Interviewer: How does a small protein grip a site that mixes exposed strand edges, which need hydrogen-bond partners, with greasy side chains and polar loops? The target is a DUF5753 domain-containing protein from Streptosporangiaceae.

Target sequence: MLLVLIDEGVLHRRIGGPQVMREQLGHLLETAQRPAVFLQVVDPECVAGLAGAFMIAELPNGQPDVVSSDSPAQAHTTTDHDVVTSIWQRYEAIRLWAYPERVSVLKIEEVRREWT

Starting minibinder: PSAEEQIREDVEKLAEENGWSPEVAERLTRLLAKAQLKGIMAVFRGDPEGFADEIEELLEALQ

Co-folded model of the target and the binder:
């Protein structure tokens, strides 16, 4: 299972030309329809989202969770319990600001149409 | 070492411990590196061998 939270501002960030952005958002919509993928867009007013990006891996067979949350230049992964707990708390706080999946898809479709 | 190189080292260790293919390990490395560069928050649960295609498809969407 892959759960993805994307800040709404990321959808508006130009990478290449408008055609490249339309293609990337189209791929994002296709990925969001996968049964194992759950994608939500986060309200840009979410203060908790300003603390930076992160990843959480919840591994099988009783293995500890692995998190990664540092800056791109010095990213580190860790299983330290206090760090893992802190990152899960950030995830839950940000998720309260996430639009429902259906609304998130509609927003991505709208932004894709606006790229011209 | 760069952030991506550090992530790769960590993922390769996990791949040995969990028996993940080199392909899955590379896809996870790229996803983690992109998540940190693009302002994306991601959680995965279970064995990434079971959703490797979904990881690759997301990576294509984030180029």

Designer: The binder begins with a short strand that pairs with target strands on both sides, and three helices that rest on the surrounding surface. All structures and binding effects here are inferred by computation, not observed.

Interviewer: Each candidate edits the current lead, initially that starting binder. Does binding survive Asp10 to Tyr intact?

Designer: No, it is predicted to weaken. In the binder's first helix, Asp10 packs against target Thr77 and hydrogen-bonds to its backbone. With tyrosine, no reliable pose emerges. A bulky ring may be unable to replace a short polar group so close to the target's main chain.

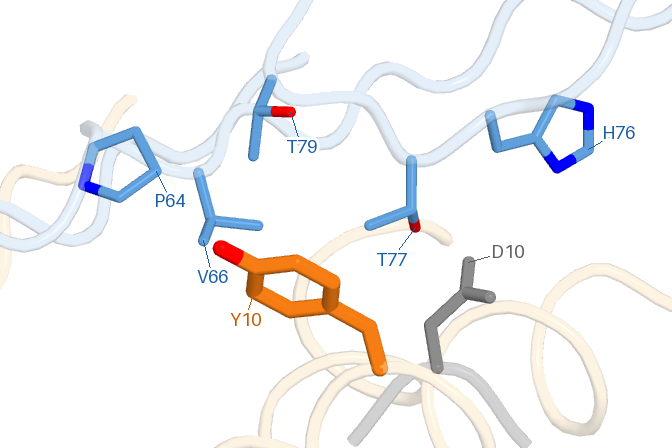
Binder Asp10 to Tyr near target His76 and Thr77, with the old side chain gray, the new one orange and target residues blue. In every panel, a dashed line is a polar contact in that particular model; the text counts only contacts that most of the models share.

Interviewer: Rate Phe44 to Ile: helps, hurts, or neutral?

Designer: Neutral, by prediction, so Phe44 stays. This strand residue loses its packing against target Leu2, Met55 and Ala57 but keeps its backbone hydrogen bonds to target Ile56 and Glu58. The strand pairing seems to matter more than the ring.

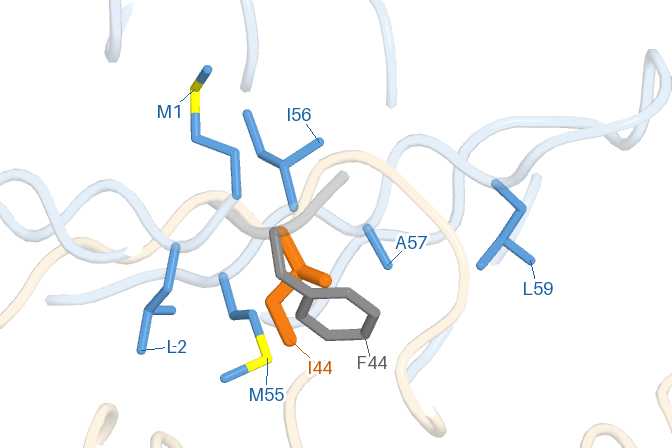
Binder Phe44 to Ile beside target Leu2, Met55 and Ala57.

Interviewer: After Ala42 to Lys, does binding go down?

Designer: Yes, predicted binding goes down. Ala42, midway along the binder's strand, pairs with the backbone of target Phe54 and Ile56 and packs on target Met55. The lysine candidate has no dependable placement, probably because a long, charged chain suits this tight, nonpolar spot poorly.

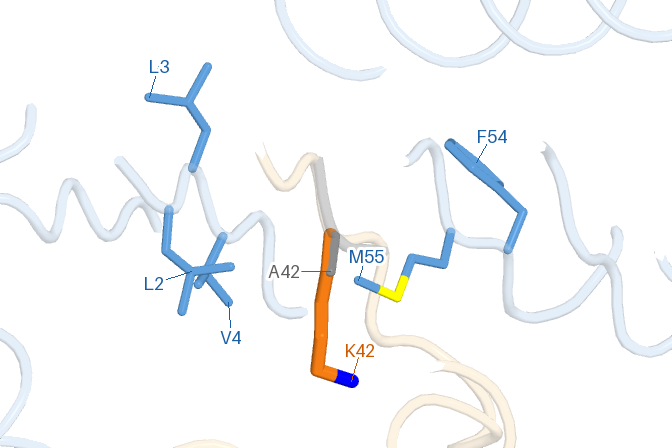
Binder Ala42 to Lys near target Val4, Phe54 and Met55.

Interviewer: Does Asp53 to Tyr strengthen binding?

Designer: No, modelled binding gets weaker. Asp53, in the binder's third helix, only grazes target Arg34, whereas tyrosine packs against it. Losing a negative charge near that arginine may cost more than the ring adds.

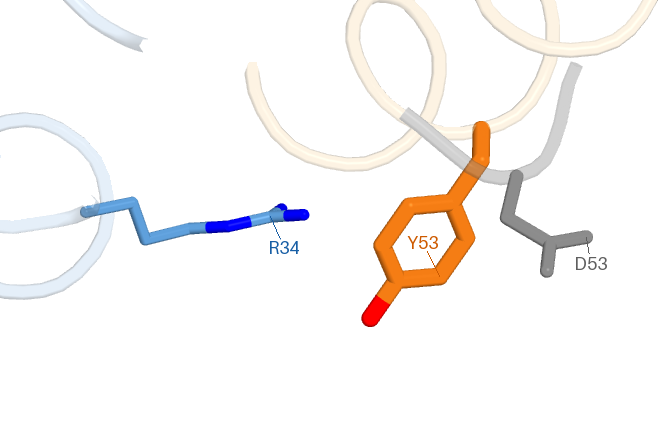
Binder Asp53 to Tyr near target Arg34, with the old binder overlaid on the new pose.

Interviewer: Does combining Leu14 to Phe, Gly39 to Leu and Leu58 to Met weaken or strengthen the association?

Designer: It greatly weakens the predicted association, leaving no credible pose. Binder Leu14 normally packs on target Val66, and binder Leu58 on target Thr31. The binder's loop residue Gly39 skims target Leu5, Asp7, Val10 and Ala53. Crowding there is plausible, but the three effects cannot be separated.

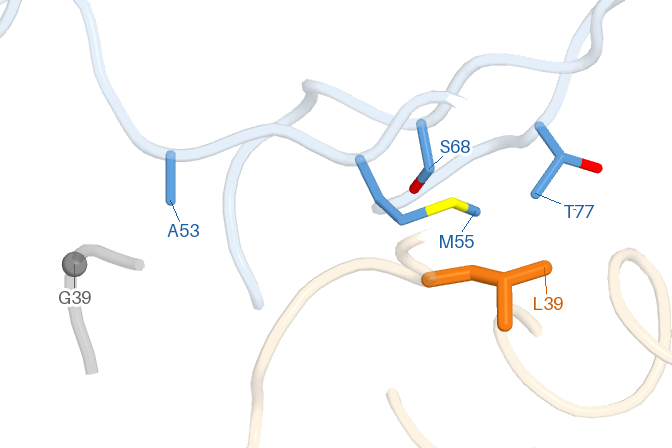
Binder Gly39 to Leu near target Ala53 and Met55, with the variant overlaid on the earlier pose.

Interviewer: Would you expect Arg45 to Lys to help the binder engage the target?

Designer: Yes, it is expected to help, and this becomes the current lead. Near the strand's end, lysine keeps arginine's backbone pairing with target Met1 and its salt bridge to target Glu58. Elsewhere, binder Gly39 gains backbone hydrogen bonds to target Asp7 and Gly52. The benefit may come from better seating overall, since the local contacts are unchanged.

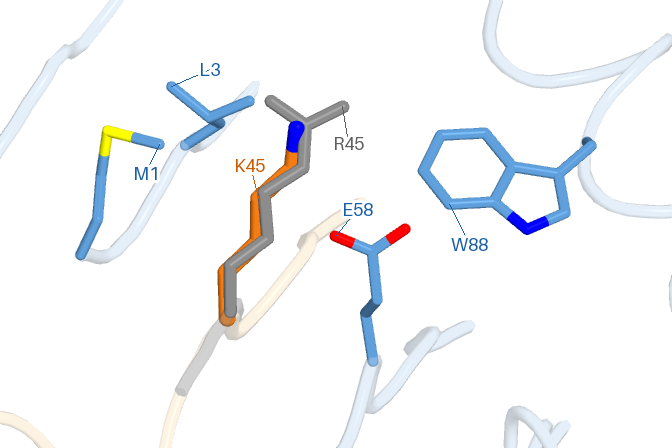
Binder Arg45 to Lys beside target Met1 and Glu58.

Interviewer: Does binding survive Gln36 to Met intact?

Designer: Yes, and it is predicted to improve, so the edit joins the current lead. Gln36, in the binder's second helix, hydrogen-bonds to target Ser68. Methionine gives that up and nestles against target Ala53, Phe54, Met55, Ser68, Ser69 and Asp70. A flexible, nonpolar chain apparently fills this hollow better than an amide.

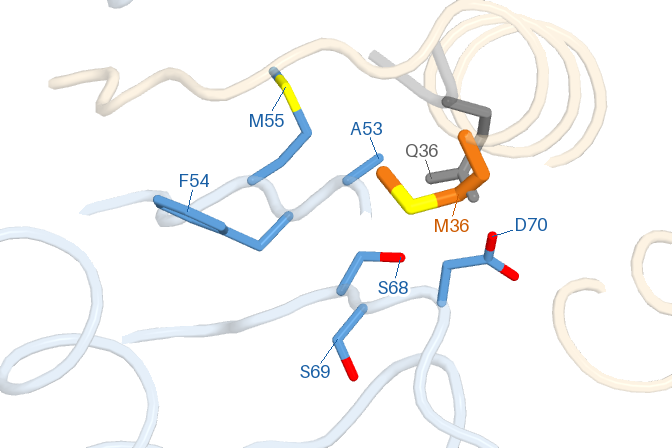
Binder Gln36 to Met among target Ala53 to Met55 and Ser68 to Asp70.

Interviewer: How would you rate Ala61 to Asn?

Designer: It hurts predicted binding. Ala61, late in the binder's third helix, rests on target His27. Asparagine keeps that contact and adds hydrogen bonds to target Thr31 and the His27 backbone. These may not repay the cost of stripping water from the amide, and asparagine also favors helices less than alanine does.

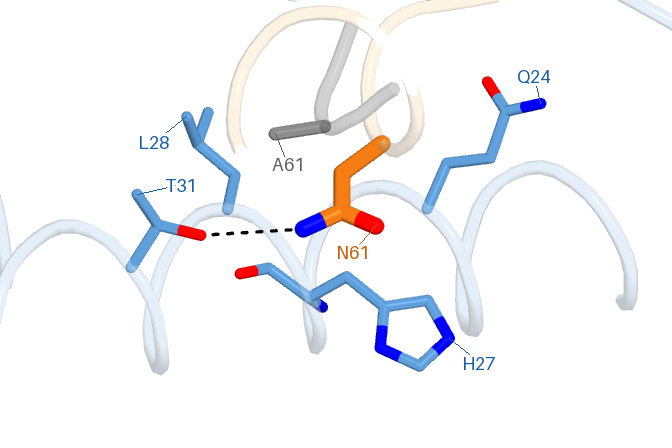
Binder Ala61 to Asn facing target His27 and Thr31.

Interviewer: And with Ala61 to Glu, does binding drop?

Designer: Yes, it drops in the prediction. Glutamate hydrogen-bonds to target Thr31 but loses the packing on target His27. Since glutamate is comfortable in helices, the likelier shared problem is a larger polar group where a methyl fits.

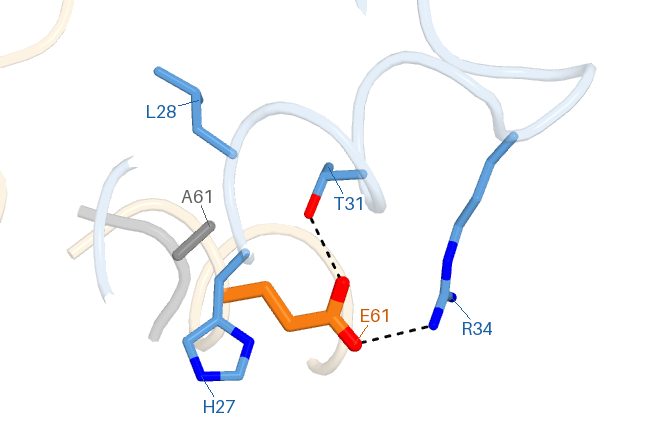
Binder Ala61 to Glu near target His27, Leu28 and Thr31.

Interviewer: Do Met41 to Tyr, Phe44 to Met and Lys45 to Leu together strengthen binding?

Designer: No, predicted binding gets much weaker, and the pose becomes uncertain. All three sit in the binder's pairing strand. In the current lead, Met41 packs on target Leu5 and Phe54, Phe44 pairs with target Ile56 and Glu58, and Lys45 lies against target Met1 and Glu58. Added bulk or lost charge could be responsible, but no edit can be singled out.

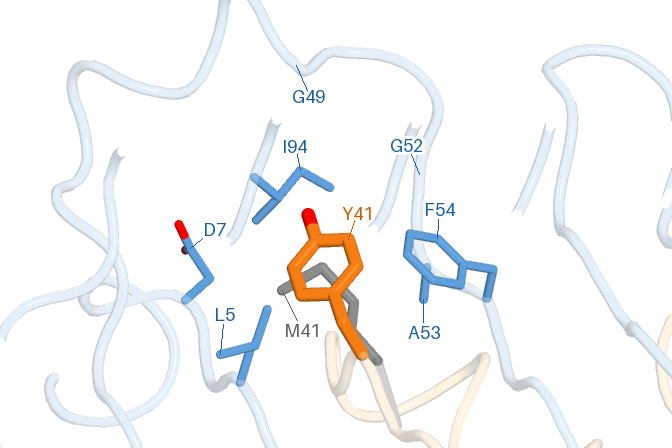
Binder Met41 to Tyr near target Leu5, Asp7 and Phe54.

Interviewer: Does Ile40 to Met weaken or strengthen the association?

Designer: It weakens it sharply in the model. Ile40, just before the binder's strand, packs on target Met55 and makes a backbone hydrogen bond with target Phe54. Methionine loses both and leans on target Val4. Binder Met36 and Phe51 also leave target Met55, suggesting that the strand's entrance loosens.

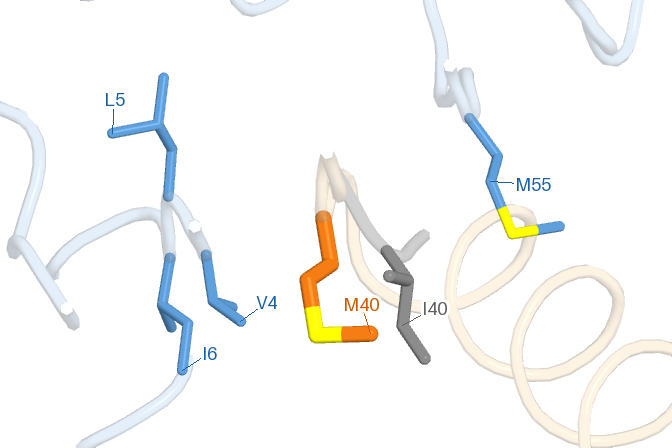
Binder Ile40 to Met near target Val4 and Met55.

Interviewer: Would you expect Ala3 to Leu, Ile40 to Met and Met41 to Arg together to help?

Designer: Yes, they are predicted to help, and all three enter the current lead. In the binder's first helix, Leu3 packs on target His76, which alanine hardly reaches. Binder Met40 again leans on target Val4, but now retains the backbone bond to target Phe54.

Binder Arg41 keeps its pairing with target Leu5, adding a salt bridge to target Asp7 and hydrogen bonds to the backbone of target Gly49 and Ala51. Arginine suits such a cluster of oxygen atoms, though its own contribution isn't isolated. Given how Met40 fares alone, context evidently matters.

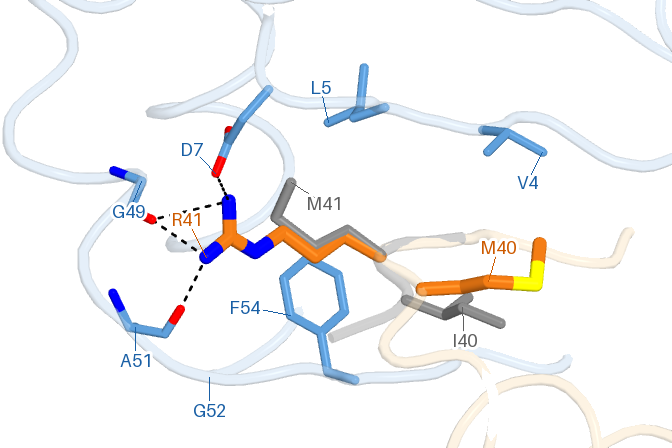
Binder Met41 to Arg and Ile40 to Met near target Val4, Asp7, Gly49 and Phe54.

Interviewer: Does binding come through Asp47 to Glu intact?

Designer: No, it is predicted to weaken greatly. Asp47, in the loop after the binder's strand, just brushes target Pro60, and glutamate packs against it. The contacts don't explain the loss. Aspartate often caps the start of a helix, so the binder's own shape may suffer.

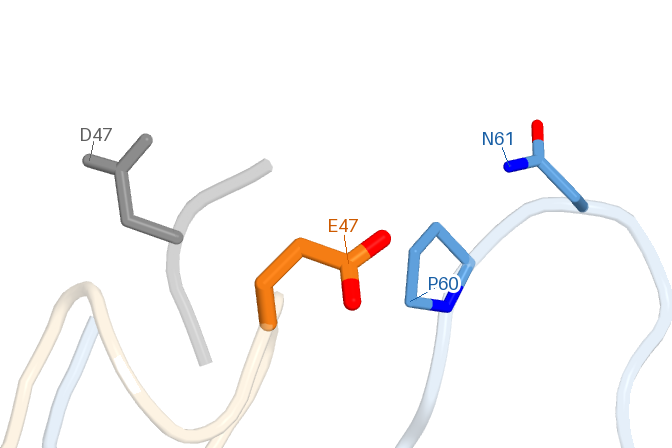
Binder Asp47 to Glu near target Pro60 and Asn61, with the old binder overlaid on the new pose.

Interviewer: Is Leu14 to Gln helpful, harmful or neutral?

Designer: Very harmful to computed binding. From the binder's first helix, Leu14 covers target Thr77, Thr78 and Thr79. Glutamine retains only Thr79, adding a hydrogen bond to it. Threonines have methyl groups as well as hydroxyls, and this stretch seems to prefer nonpolar cover.

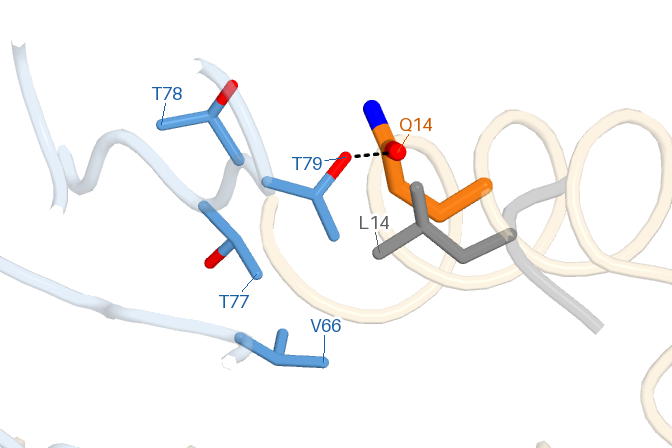
Binder Leu14 to Gln beside target Thr77, Thr78 and Thr79.

Interviewer: Does binding go down after Leu32 to Val?

Designer: Yes, predicted binding falls a long way. Both side chains reach from the binder's second helix to target Met55, although neighboring binder Leu31 loses its contact there. Shorter and less suited to helices, valine may fill the space poorly or unsettle the fold.

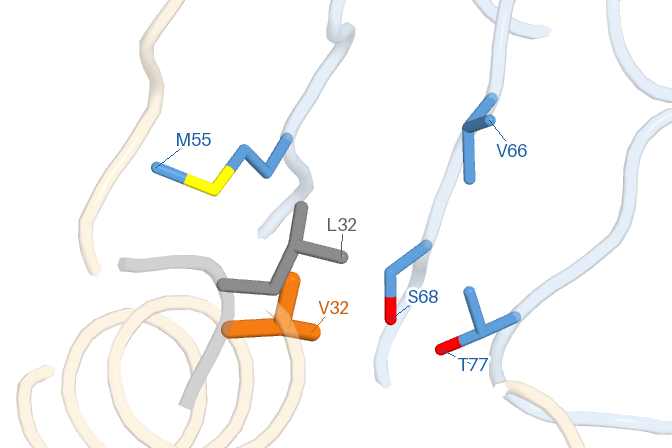
Binder Leu32 to Val facing target Met55.

Interviewer: Does Leu62 to Tyr strengthen binding?

Designer: Yes, it strengthens predicted binding and is carried into the current lead. Near the binder's end, Leu62 packs on target Leu2, while tyrosine only skirts target Val4, Leu5, Ile6 and Gln24. That hardly explains a gain. Binder Met36 and Met40 regain target Met55, so the effect may be indirect, though binder Trp20 loses contacts.

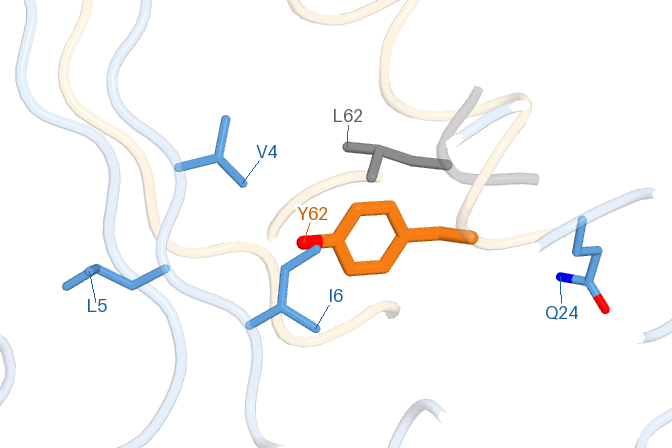
Binder Leu62 to Tyr near target Val4, Leu5, Ile6 and Gln24, with the old binder overlaid on the new pose.

Interviewer: Does the Leu32 to Phe candidate associate more weakly or more strongly?

Designer: More weakly, by prediction. The ring keeps target Met55 and also reaches target Ala57, Val66, Val67, Ser68 and Thr77. However, binder Met40 and Phe51 lose their packing on target Met55, as though the ring props the surfaces apart. Taken with valine, this suggests that leucine's size and shape fit best.

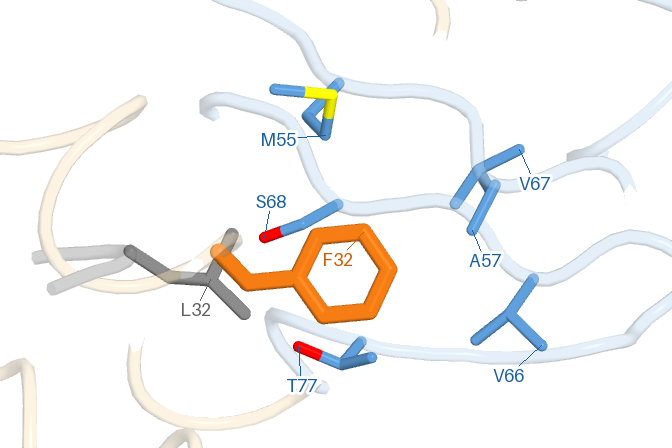
Binder Leu32 to Phe among target Met55, Ala57, Val66 and Thr77.

Interviewer: Would you expect Asp10 to Gln to aid engagement?

Designer: No, it is expected to hinder it. Binder Asp10 now hydrogen-bonds to the backbone of both target His76 and Thr77. Glutamine packs on both but bonds only to Thr77. As with tyrosine, a longer, neutral side chain seems a poor substitute for the compact carboxylate.

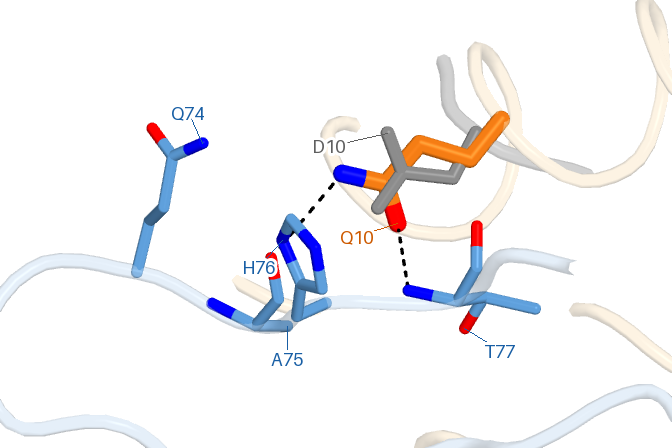
Binder Asp10 to Gln beside target His76 and Thr77.

Interviewer: On the current lead, does binding survive Ala61 to Glu intact?

Designer: No, predicted binding weakens here too. Binder Ala61 now rests on target Leu28. Glutamate trades that for packing on target His27 and a hydrogen bond to target Thr31, while binder Met36 and Met40 slip off target Met55. Again, the polar bond apparently fails to compensate.

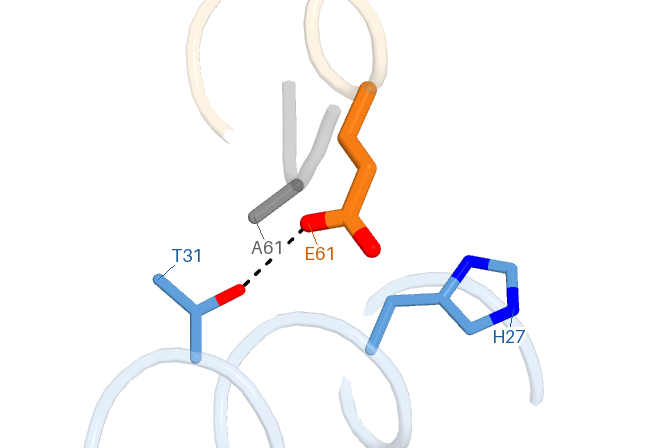
Binder Ala61 to Glu near target His27 and Thr31, with the old binder overlaid on the new pose.

Interviewer: Which design comes out best overall?

Designer: The one carrying Ala3 to Leu, Gln36 to Met, Ile40 to Met, Met41 to Arg, Arg45 to Lys and Leu62 to Tyr. Its predicted binding is far better than the starting binder's, and its interface is modelled with confidence.

Final sequence: PSLEEQIREDVEKLAEENGWSPEVAERLTRLLAKAMLKGMRAVFKGDPEGFADEIEELLEAYQ

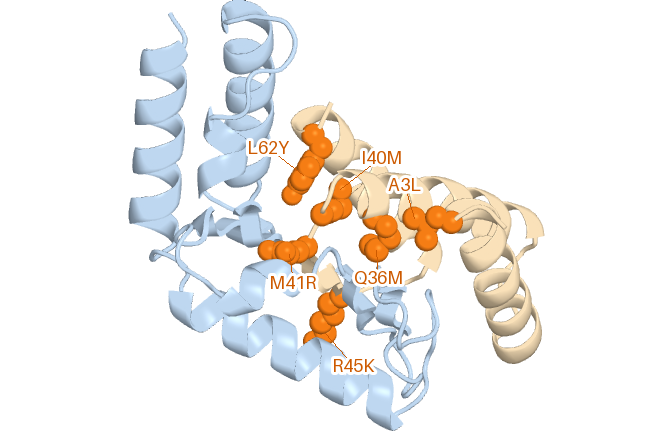
The final complex, with the target pale blue, the binder pale orange and the side chains that differ from the start as orange spheres.

Interviewer: So what does this target want from a binder?

Designer: The predictions favor a strand, binder positions 40 to 46, paired between the target's Met1 to Leu5 and Phe54 to Glu58 edges. Along it, they favor a small Ala42, a nonpolar Val43 against target Trp88 and Tyr91, and Lys45 beside target Glu58. Arg41 reaches target Asp7, but is supported only together with binder Leu3 and Met40.

Around target Met55, they favor fitted nonpolar side chains, especially binder Leu32 and Met36. The target's His76 and Thr77 loop takes binder Asp10 against its backbone and binder Leu14 as cover. In the binder's third helix, they favor acidic residues near target Arg34, a small Ala61 and, for less clear reasons, Tyr62.

They disfavor lysine at binder position 42, larger polar groups at 61, longer replacements for Asp10 or Asp47, and valine or phenylalanine at 32. They also warn against trading snug packing for a hydrogen bond, or assuming that more contacts mean a better fit.